Designing a minibinder against a YdhG-like protein

The target is a YdhG-like domain-containing protein from Bacillota.

Target sequence: MSPIEEYIKNAPKNQQEMLNSMYYLLKNELCDANEKISYGMPTFYLDENIVHFAGMKNHLGFYPTPGPIAEFSIQLKDYKTSKGAIQFPYDQKLPEDLIKSIITFRKQEILNGKSSD

Starting binder sequence: MKLTKKERKKYEKIALKRFKKEAKKYGLTKEVYEEAREAFKSYLKLYGVEEAMKVIDKIVRGFKDLLQ

This is the structural model for those sequences.
């Protein structure tokens, strides 16, 4: 069992549906990446950390690093964000196409050596 | 050695107090602290008090670096 699967299994039940949705979206988009728990959070990585996510009390926290958040700021206007975090409330569906675009941008950052870890 | 339920709760309170102290030491803002604390609580639930105590500094520094 991957450490992310174990994390989700032990999460509060009200969080598990969205955590699983994010996990399988990331697993599909980052199929070549490895999985770990880093900083107390589910993490996808290769040579470096790509993205993190975590179950928070009232939202799923998504942590794609600051670069993607700055790039997609217009598309993210209806979500609560910070320098390195996006909040996805549990009472809404994940914006899967937007998340895929963020992941694609993050992968390009890493390939071009523009990671802002 | 296994802890009783009462002992586990005691050490969980100690771990959370120490986590808050380390977060203040590293200057986490209120919003970043709240997210870091939830990640720490998840780690505590997943791996137990003994393992969680070992990673307090790492989680605090990680959230500072990621979000501040």

All structures and effects on binding described here are computed predictions, not laboratory measurements.

The starting design is the first reference, the best design so far on which each trial builds. Carrying Glu38Lys, Leu46Lys and Phe63Trp, the binder in trial 1 is predicted to bind less well. Its pose shifts: Lys38 loses the glutamate's contact with target Met56, and Lys46 gives up the leucine's packing against target Glu6, Tyr7 and Asn10. Trp63 trades the phenylalanine's packing for a hydrogen bond to the backbone of target Tyr39. The blame cannot be assigned to any one change.

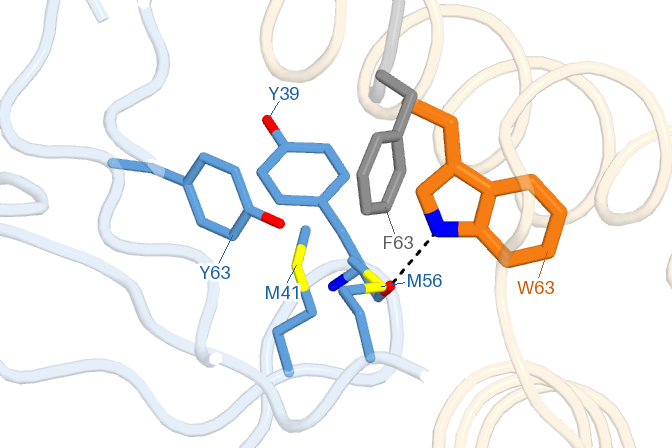
Binder Phe63Trp is shown with the old side chain in gray, the new one in orange, and target Tyr39, Met41, Met56 and Tyr63 in blue. The close-ups each come from a single predicted structure, whose polar contacts are dashed; the text goes by what most predictions agree on, which may be fewer bonds.

In trial 2, the Glu38Phe, Ala39Gly and Leu46Gln variant's predicted engagement with the target fades. On the binder's second helix, Phe38 spreads over target Gly55, Met56 and Lys57, while Gly39, like the alanine, makes only glancing contact. Gln46 merely brushes the target helix where leucine rested, so the loss of nonpolar packing may outweigh whatever the new ring adds.

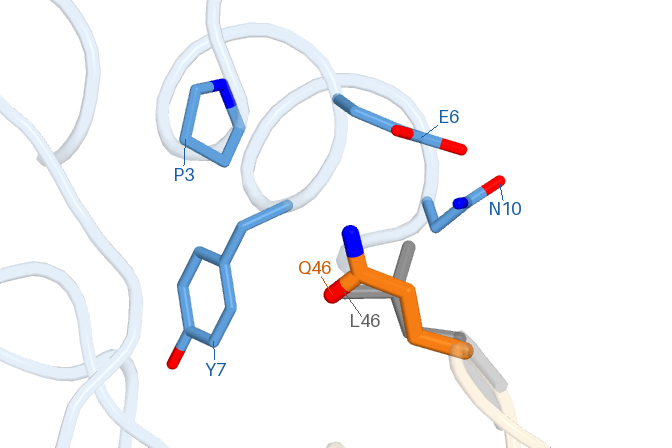
Binder Leu46Gln is shown with target Pro3, Glu6, Tyr7 and Asn10.

Following Ala39Arg in trial 3, predicted binding is greatly reduced. The binder's alanine lies just within reach of target Tyr39, Gly40 and Met41, whereas the arginine variant cannot be placed reliably on the target. A long, charged side chain probably does not fit where a methyl group sat.

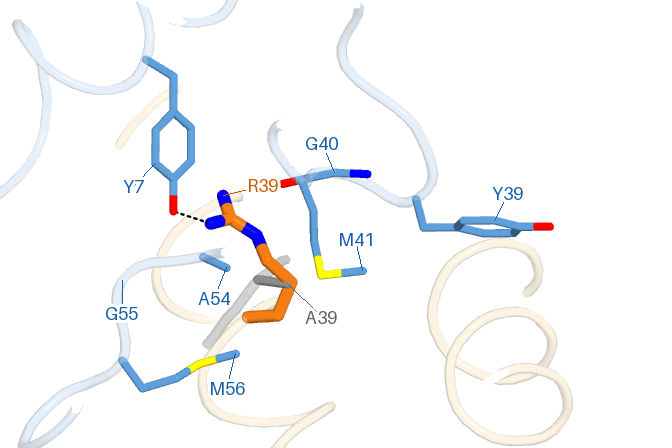
Binder Ala39Arg is shown with target Tyr7, Tyr39, Gly40, Met41, Ala54, Gly55 and Met56.

Carrying Arg37Lys, the binder in trial 4 is expected to bind about as well as the reference. Neither side chain holds a lasting contact with the target, and both are positively charged, which may explain the indifference. The change is not kept.

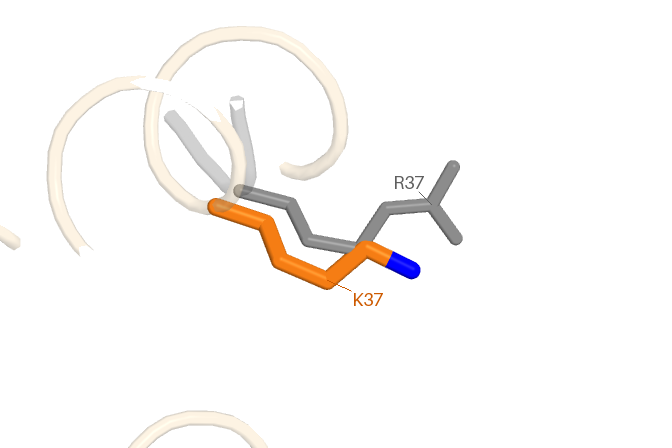
Binder Arg37Lys is shown, with no target residue near enough to draw.

In trial 5, the Lys58Tyr, Phe63Ser and Leu66Ser variant's modelled engagement fades sharply, and no dependable complex emerges. In the reference, these residues of the binder's third helix all lean on target Tyr39, with Phe63 also reaching target Met41 and Tyr63, and Leu66 target His52. Small, polar serines plausibly strip away this hydrophobic face, although the new tyrosine may contribute too.

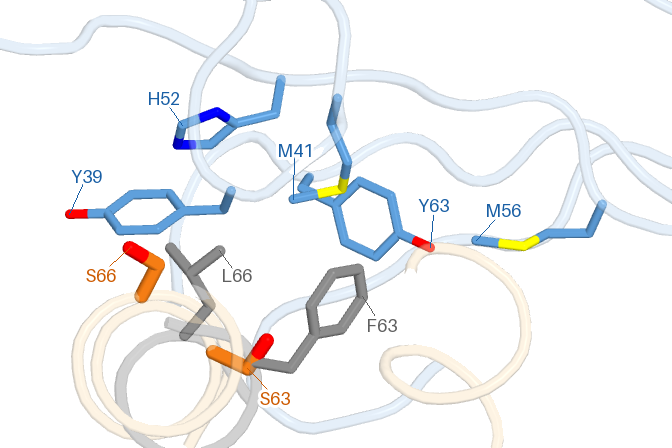
Binder Leu66Ser and Phe63Ser are shown with target Tyr39, Met41, His52, Met56 and Tyr63.

Following Ala39Ser, Ile59Val and Phe63Tyr in trial 6, computed binding falls steeply, and the binder's placement becomes uncertain. The changes shorten binder Ile59, which rests on target Tyr39, and add hydroxyl groups near target Met41. Burying a hydroxyl without a hydrogen-bond partner is costly, but that is only one possible cause.

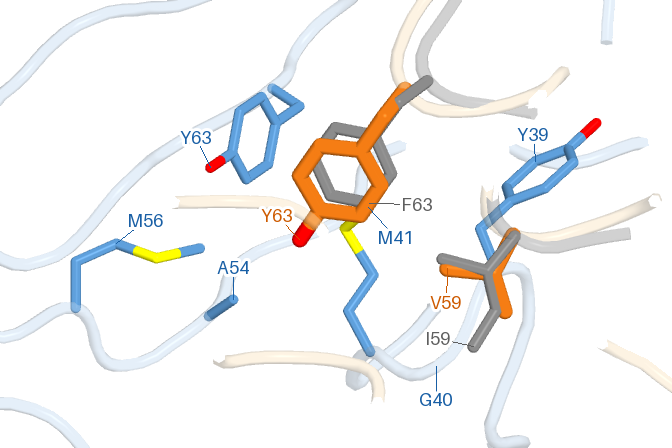
Binder Phe63Tyr and Ile59Val are shown with target Tyr39, Gly40, Met41, Ala54, Met56 and Tyr63.

Carrying Glu38Arg alone, the binder in trial 7 is predicted to be severely impaired. The glutamate lies against target Met56, while the variant has no trustworthy bound arrangement. With target Lys57 next in the chain, a negative charge may suit this spot better than a positive or neutral group, a reading consistent with the earlier lysine and phenylalanine variants.

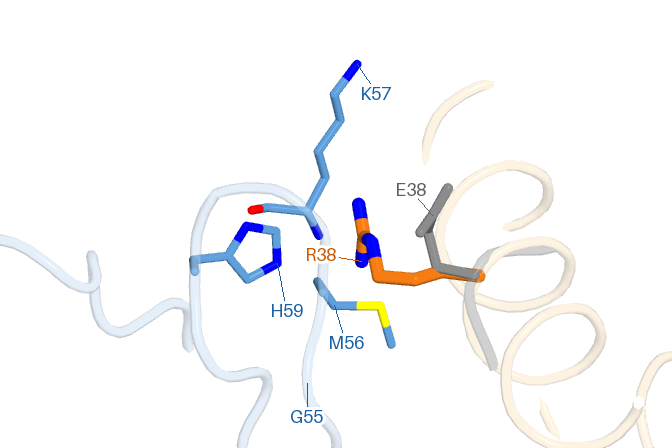
Binder Glu38Arg is laid onto the earlier design's pose, with target Gly55, Met56, Lys57 and His59.

In trial 8, the Phe63Val variant's predicted engagement with the target intensifies. Where phenylalanine touched target Tyr39, Met41 and Tyr63, valine touches only Met41. Binder Ala39 and Leu66 now also settle against that methionine, although binder Tyr43 loses target Ile37 and binder Leu67 loses target Gly84. The gain may come from a better collective fit around the flexible, nonpolar methionine, and need not reflect a general preference for small side chains. This variant becomes the reference.

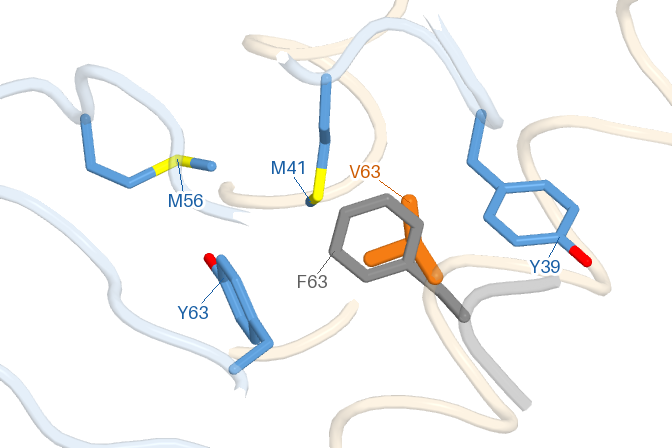
Binder Phe63Val is shown with target Tyr39, Met41, Met56 and Tyr63.

Following Gly62Ser in trial 9, modelled binding is much weaker. The binder's glycine grazes target Tyr39, and with serine no convincing complex is found. Because glycine has no side chain, it may leave room for the target's ring that even serine would take away.

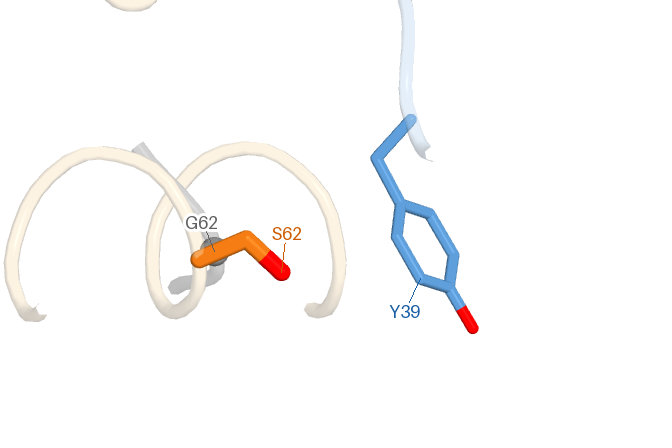
Binder Gly62Ser is shown with target Tyr39.

Carrying Arg37Lys, Ala52Ser and Val63Trp, the binder in trial 10 is expected to bind far less well than the reference. Of the replaced residues, only Val63 steadily touches the target, at Met41. The variant's pose is too uncertain to read new contacts from, so the cause remains unresolved.

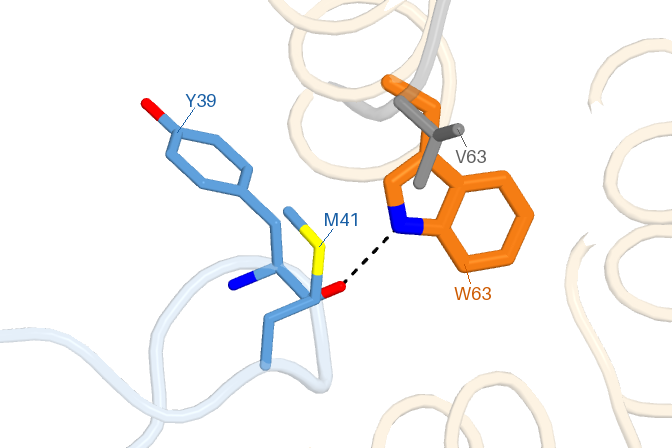
Binder Val63Trp is shown with target Tyr39 and Met41.

In trial 11, the Tyr47Phe, Lys58Arg and Val63Leu variant's computed engagement drops greatly. Phe47 meets target Ile37 more fully than tyrosine did, and Leu63 reaches target Tyr39 as well as Met41. However, Arg58 only skims target Tyr39, where lysine packed, and binder Ala39 and Leu66 lose target Met41. Contacts gained at a changed position can evidently be accompanied by losses elsewhere.

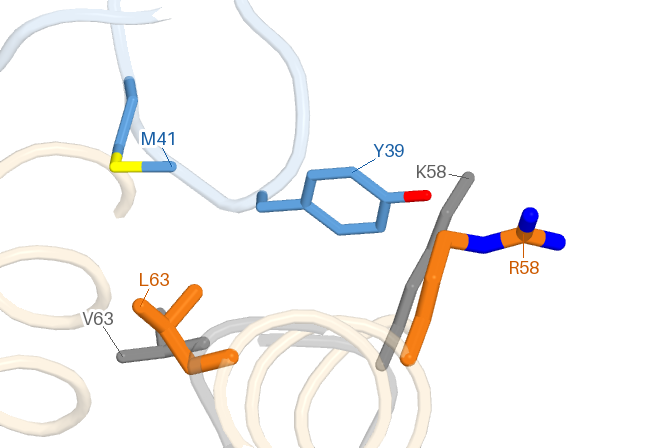
Binder Val63Leu and Lys58Arg are shown with target Tyr39 and Met41.

Following Ala52Ser alone in trial 12, predicted binding is reduced. Neither residue has a stable contact with the target, yet binder Lys45 loses its hydrogen bond to the backbone of target Asn10, and binder Leu66 leaves target Met41. The effect appears indirect: serine favors helices less than alanine does and may alter how the third helix sits.

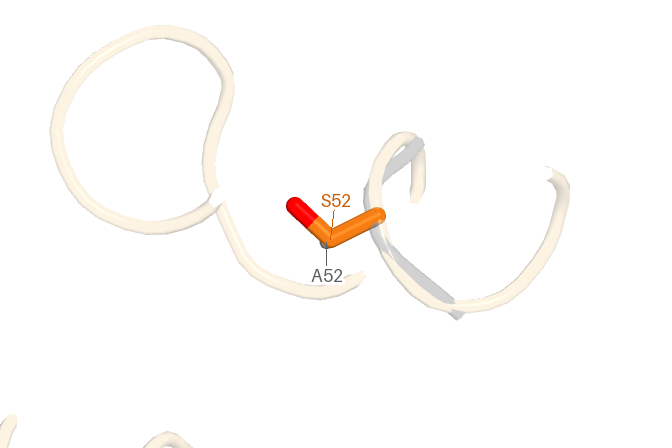
Binder Ala52Ser is shown, with no target residue close enough to include.

Carrying Glu31Asp, Ala52Ser and Val63Trp, the binder in trial 13 is predicted to bind better than the reference. Trp63 keeps the valine's contact with target Met41, extends to target Met56 and Tyr63, and hydrogen-bonds to the backbone of target Tyr39. Its indole ring offers both a broad nonpolar face and an NH donor, which seems to suit this patch. Binder Leu67 regains target Gly84, and binder Gln68 forms a backbone hydrogen bond with target Lys83. Meanwhile, binder Ala39 and Leu66 leave target Met41, and the shorter Asp31 gives up a salt bridge to target Lys80 and a hydrogen bond to target Gln87. Ser52 makes no lasting contact.

All three changes are carried into the new reference. Tryptophan cannot take sole credit, since the variant in trial 10 also has Trp63 and Ser52. The two differ only at binder positions 31 and 37, and the contacts do not explain their opposite outcomes.

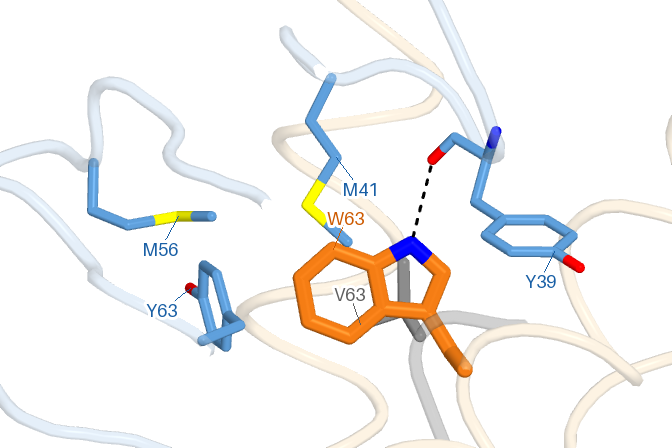
Binder Val63Trp is shown with target Tyr39, Met41, Met56 and Tyr63.

In trial 14, the Glu35Val, Ala39Ser and Leu46Phe variant's expected engagement fades sharply. Binder Glu35 lies against target Met56 and Tyr63 and hydrogen-bonds to target His59 and Tyr63. Valine cannot make those bonds and scarcely reaches the surface. Ser39 exchanges packing on target Gly40 for a hydrogen bond to the backbone of target Tyr39, and Phe46 keeps target Glu6 and Tyr7 but loses Asn10. Binder Ser42 also leaves target Tyr7, and binder Trp63 leaves target Met56. The lost glutamate bonds are a plausible cause, though not an isolated one.

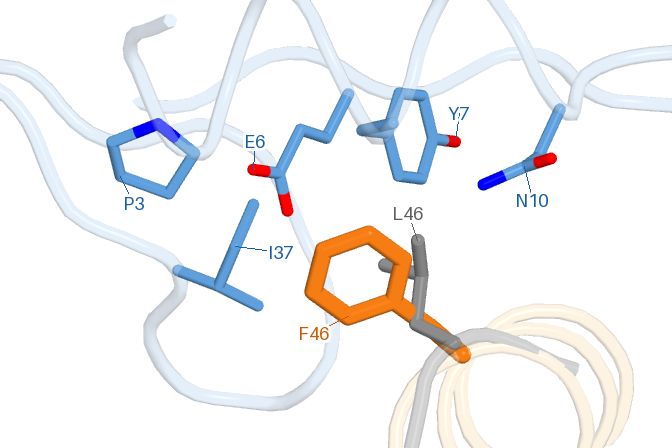
Binder Leu46Phe is shown with target Pro3, Glu6, Tyr7, Asn10 and Ile37.

Following Glu35Ile, Ser42Thr and Leu66Arg in trial 15, computed binding is greatly reduced, and the binder finds no reliable seat. Isoleucine cannot supply the glutamate's hydrogen bonds, threonine adds bulk where serine meets target Tyr7, and arginine puts a charge where leucine lies against target His52 and Tyr63. Any of these could be responsible.

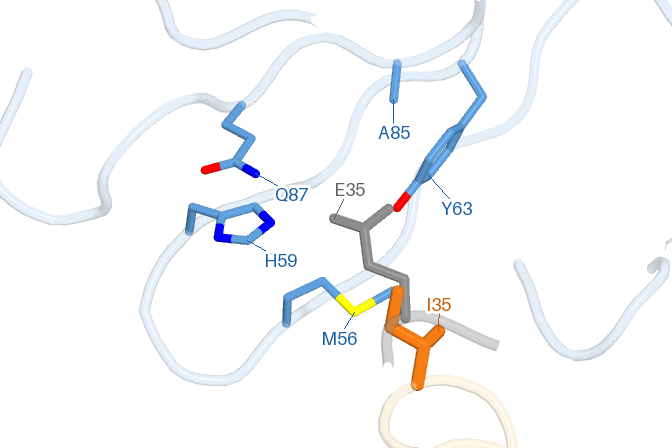
Binder Glu35Ile is laid onto the earlier design's pose, with target Met56, His59, Tyr63, Ala85 and Gln87.

Carrying Tyr47Trp, the binder in trial 16 is predicted to bind less well than the reference. The tyrosine rests on target Ile37, whereas tryptophan keeps no consistent contact. The larger, fused ring probably cannot take up the same position.

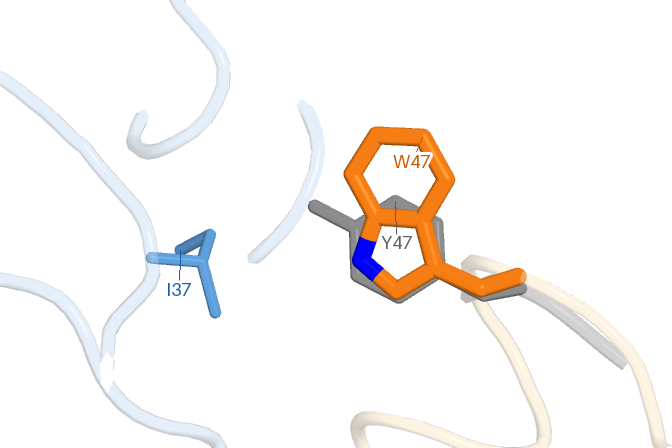
Binder Tyr47Trp is shown with target Ile37.

The best design overall is that of trial 13. It differs from the start by Glu31Asp, Ala52Ser and Phe63Trp, and is predicted to bind far better, with a confidently modelled interface.

Final binder sequence: MKLTKKERKKYEKIALKRFKKEAKKYGLTKDVYEEAREAFKSYLKLYGVEESMKVIDKIVRGWKDLLQ

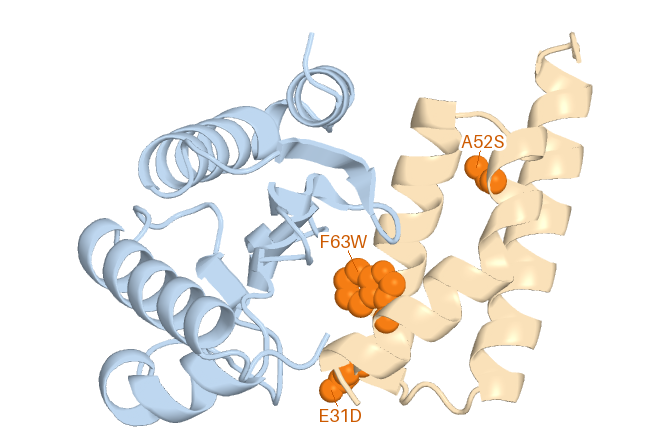
The whole final complex is shown with the target in pale blue, the binder in pale orange, and the side chains that differ from the start as orange spheres.

On the binder's second helix, the predictions favor a glutamate at position 35 to hydrogen-bond with target His59 and Tyr63, and another at 38 beside target Met56. Against the target helix bearing Glu6, Tyr7 and Asn10, they favor keeping the binder's small Ser42, hydrogen-bonding Lys45 and aliphatic Leu46, while binder Tyr43 and Tyr47 cover target Ile37.

On the third helix, they favor a nonpolar face: Ile59 against target Tyr39, and Leu66 and Leu67 around target Tyr63. Binder position 63 depends on its context. Valine helps as a single change, while tryptophan, which spans target Met41, Met56 and Tyr63, is favored only in the combination with Asp31 and Ser52.

Single changes argue against arginine at binder positions 38 and 39, serine in place of Gly62, tryptophan at 47, and Ala52Ser on its own. With less certainty, because the changes came in groups, the predictions also discourage nonpolar replacements for binder Glu35 and polar or charged replacements for binder Leu46 and Leu66.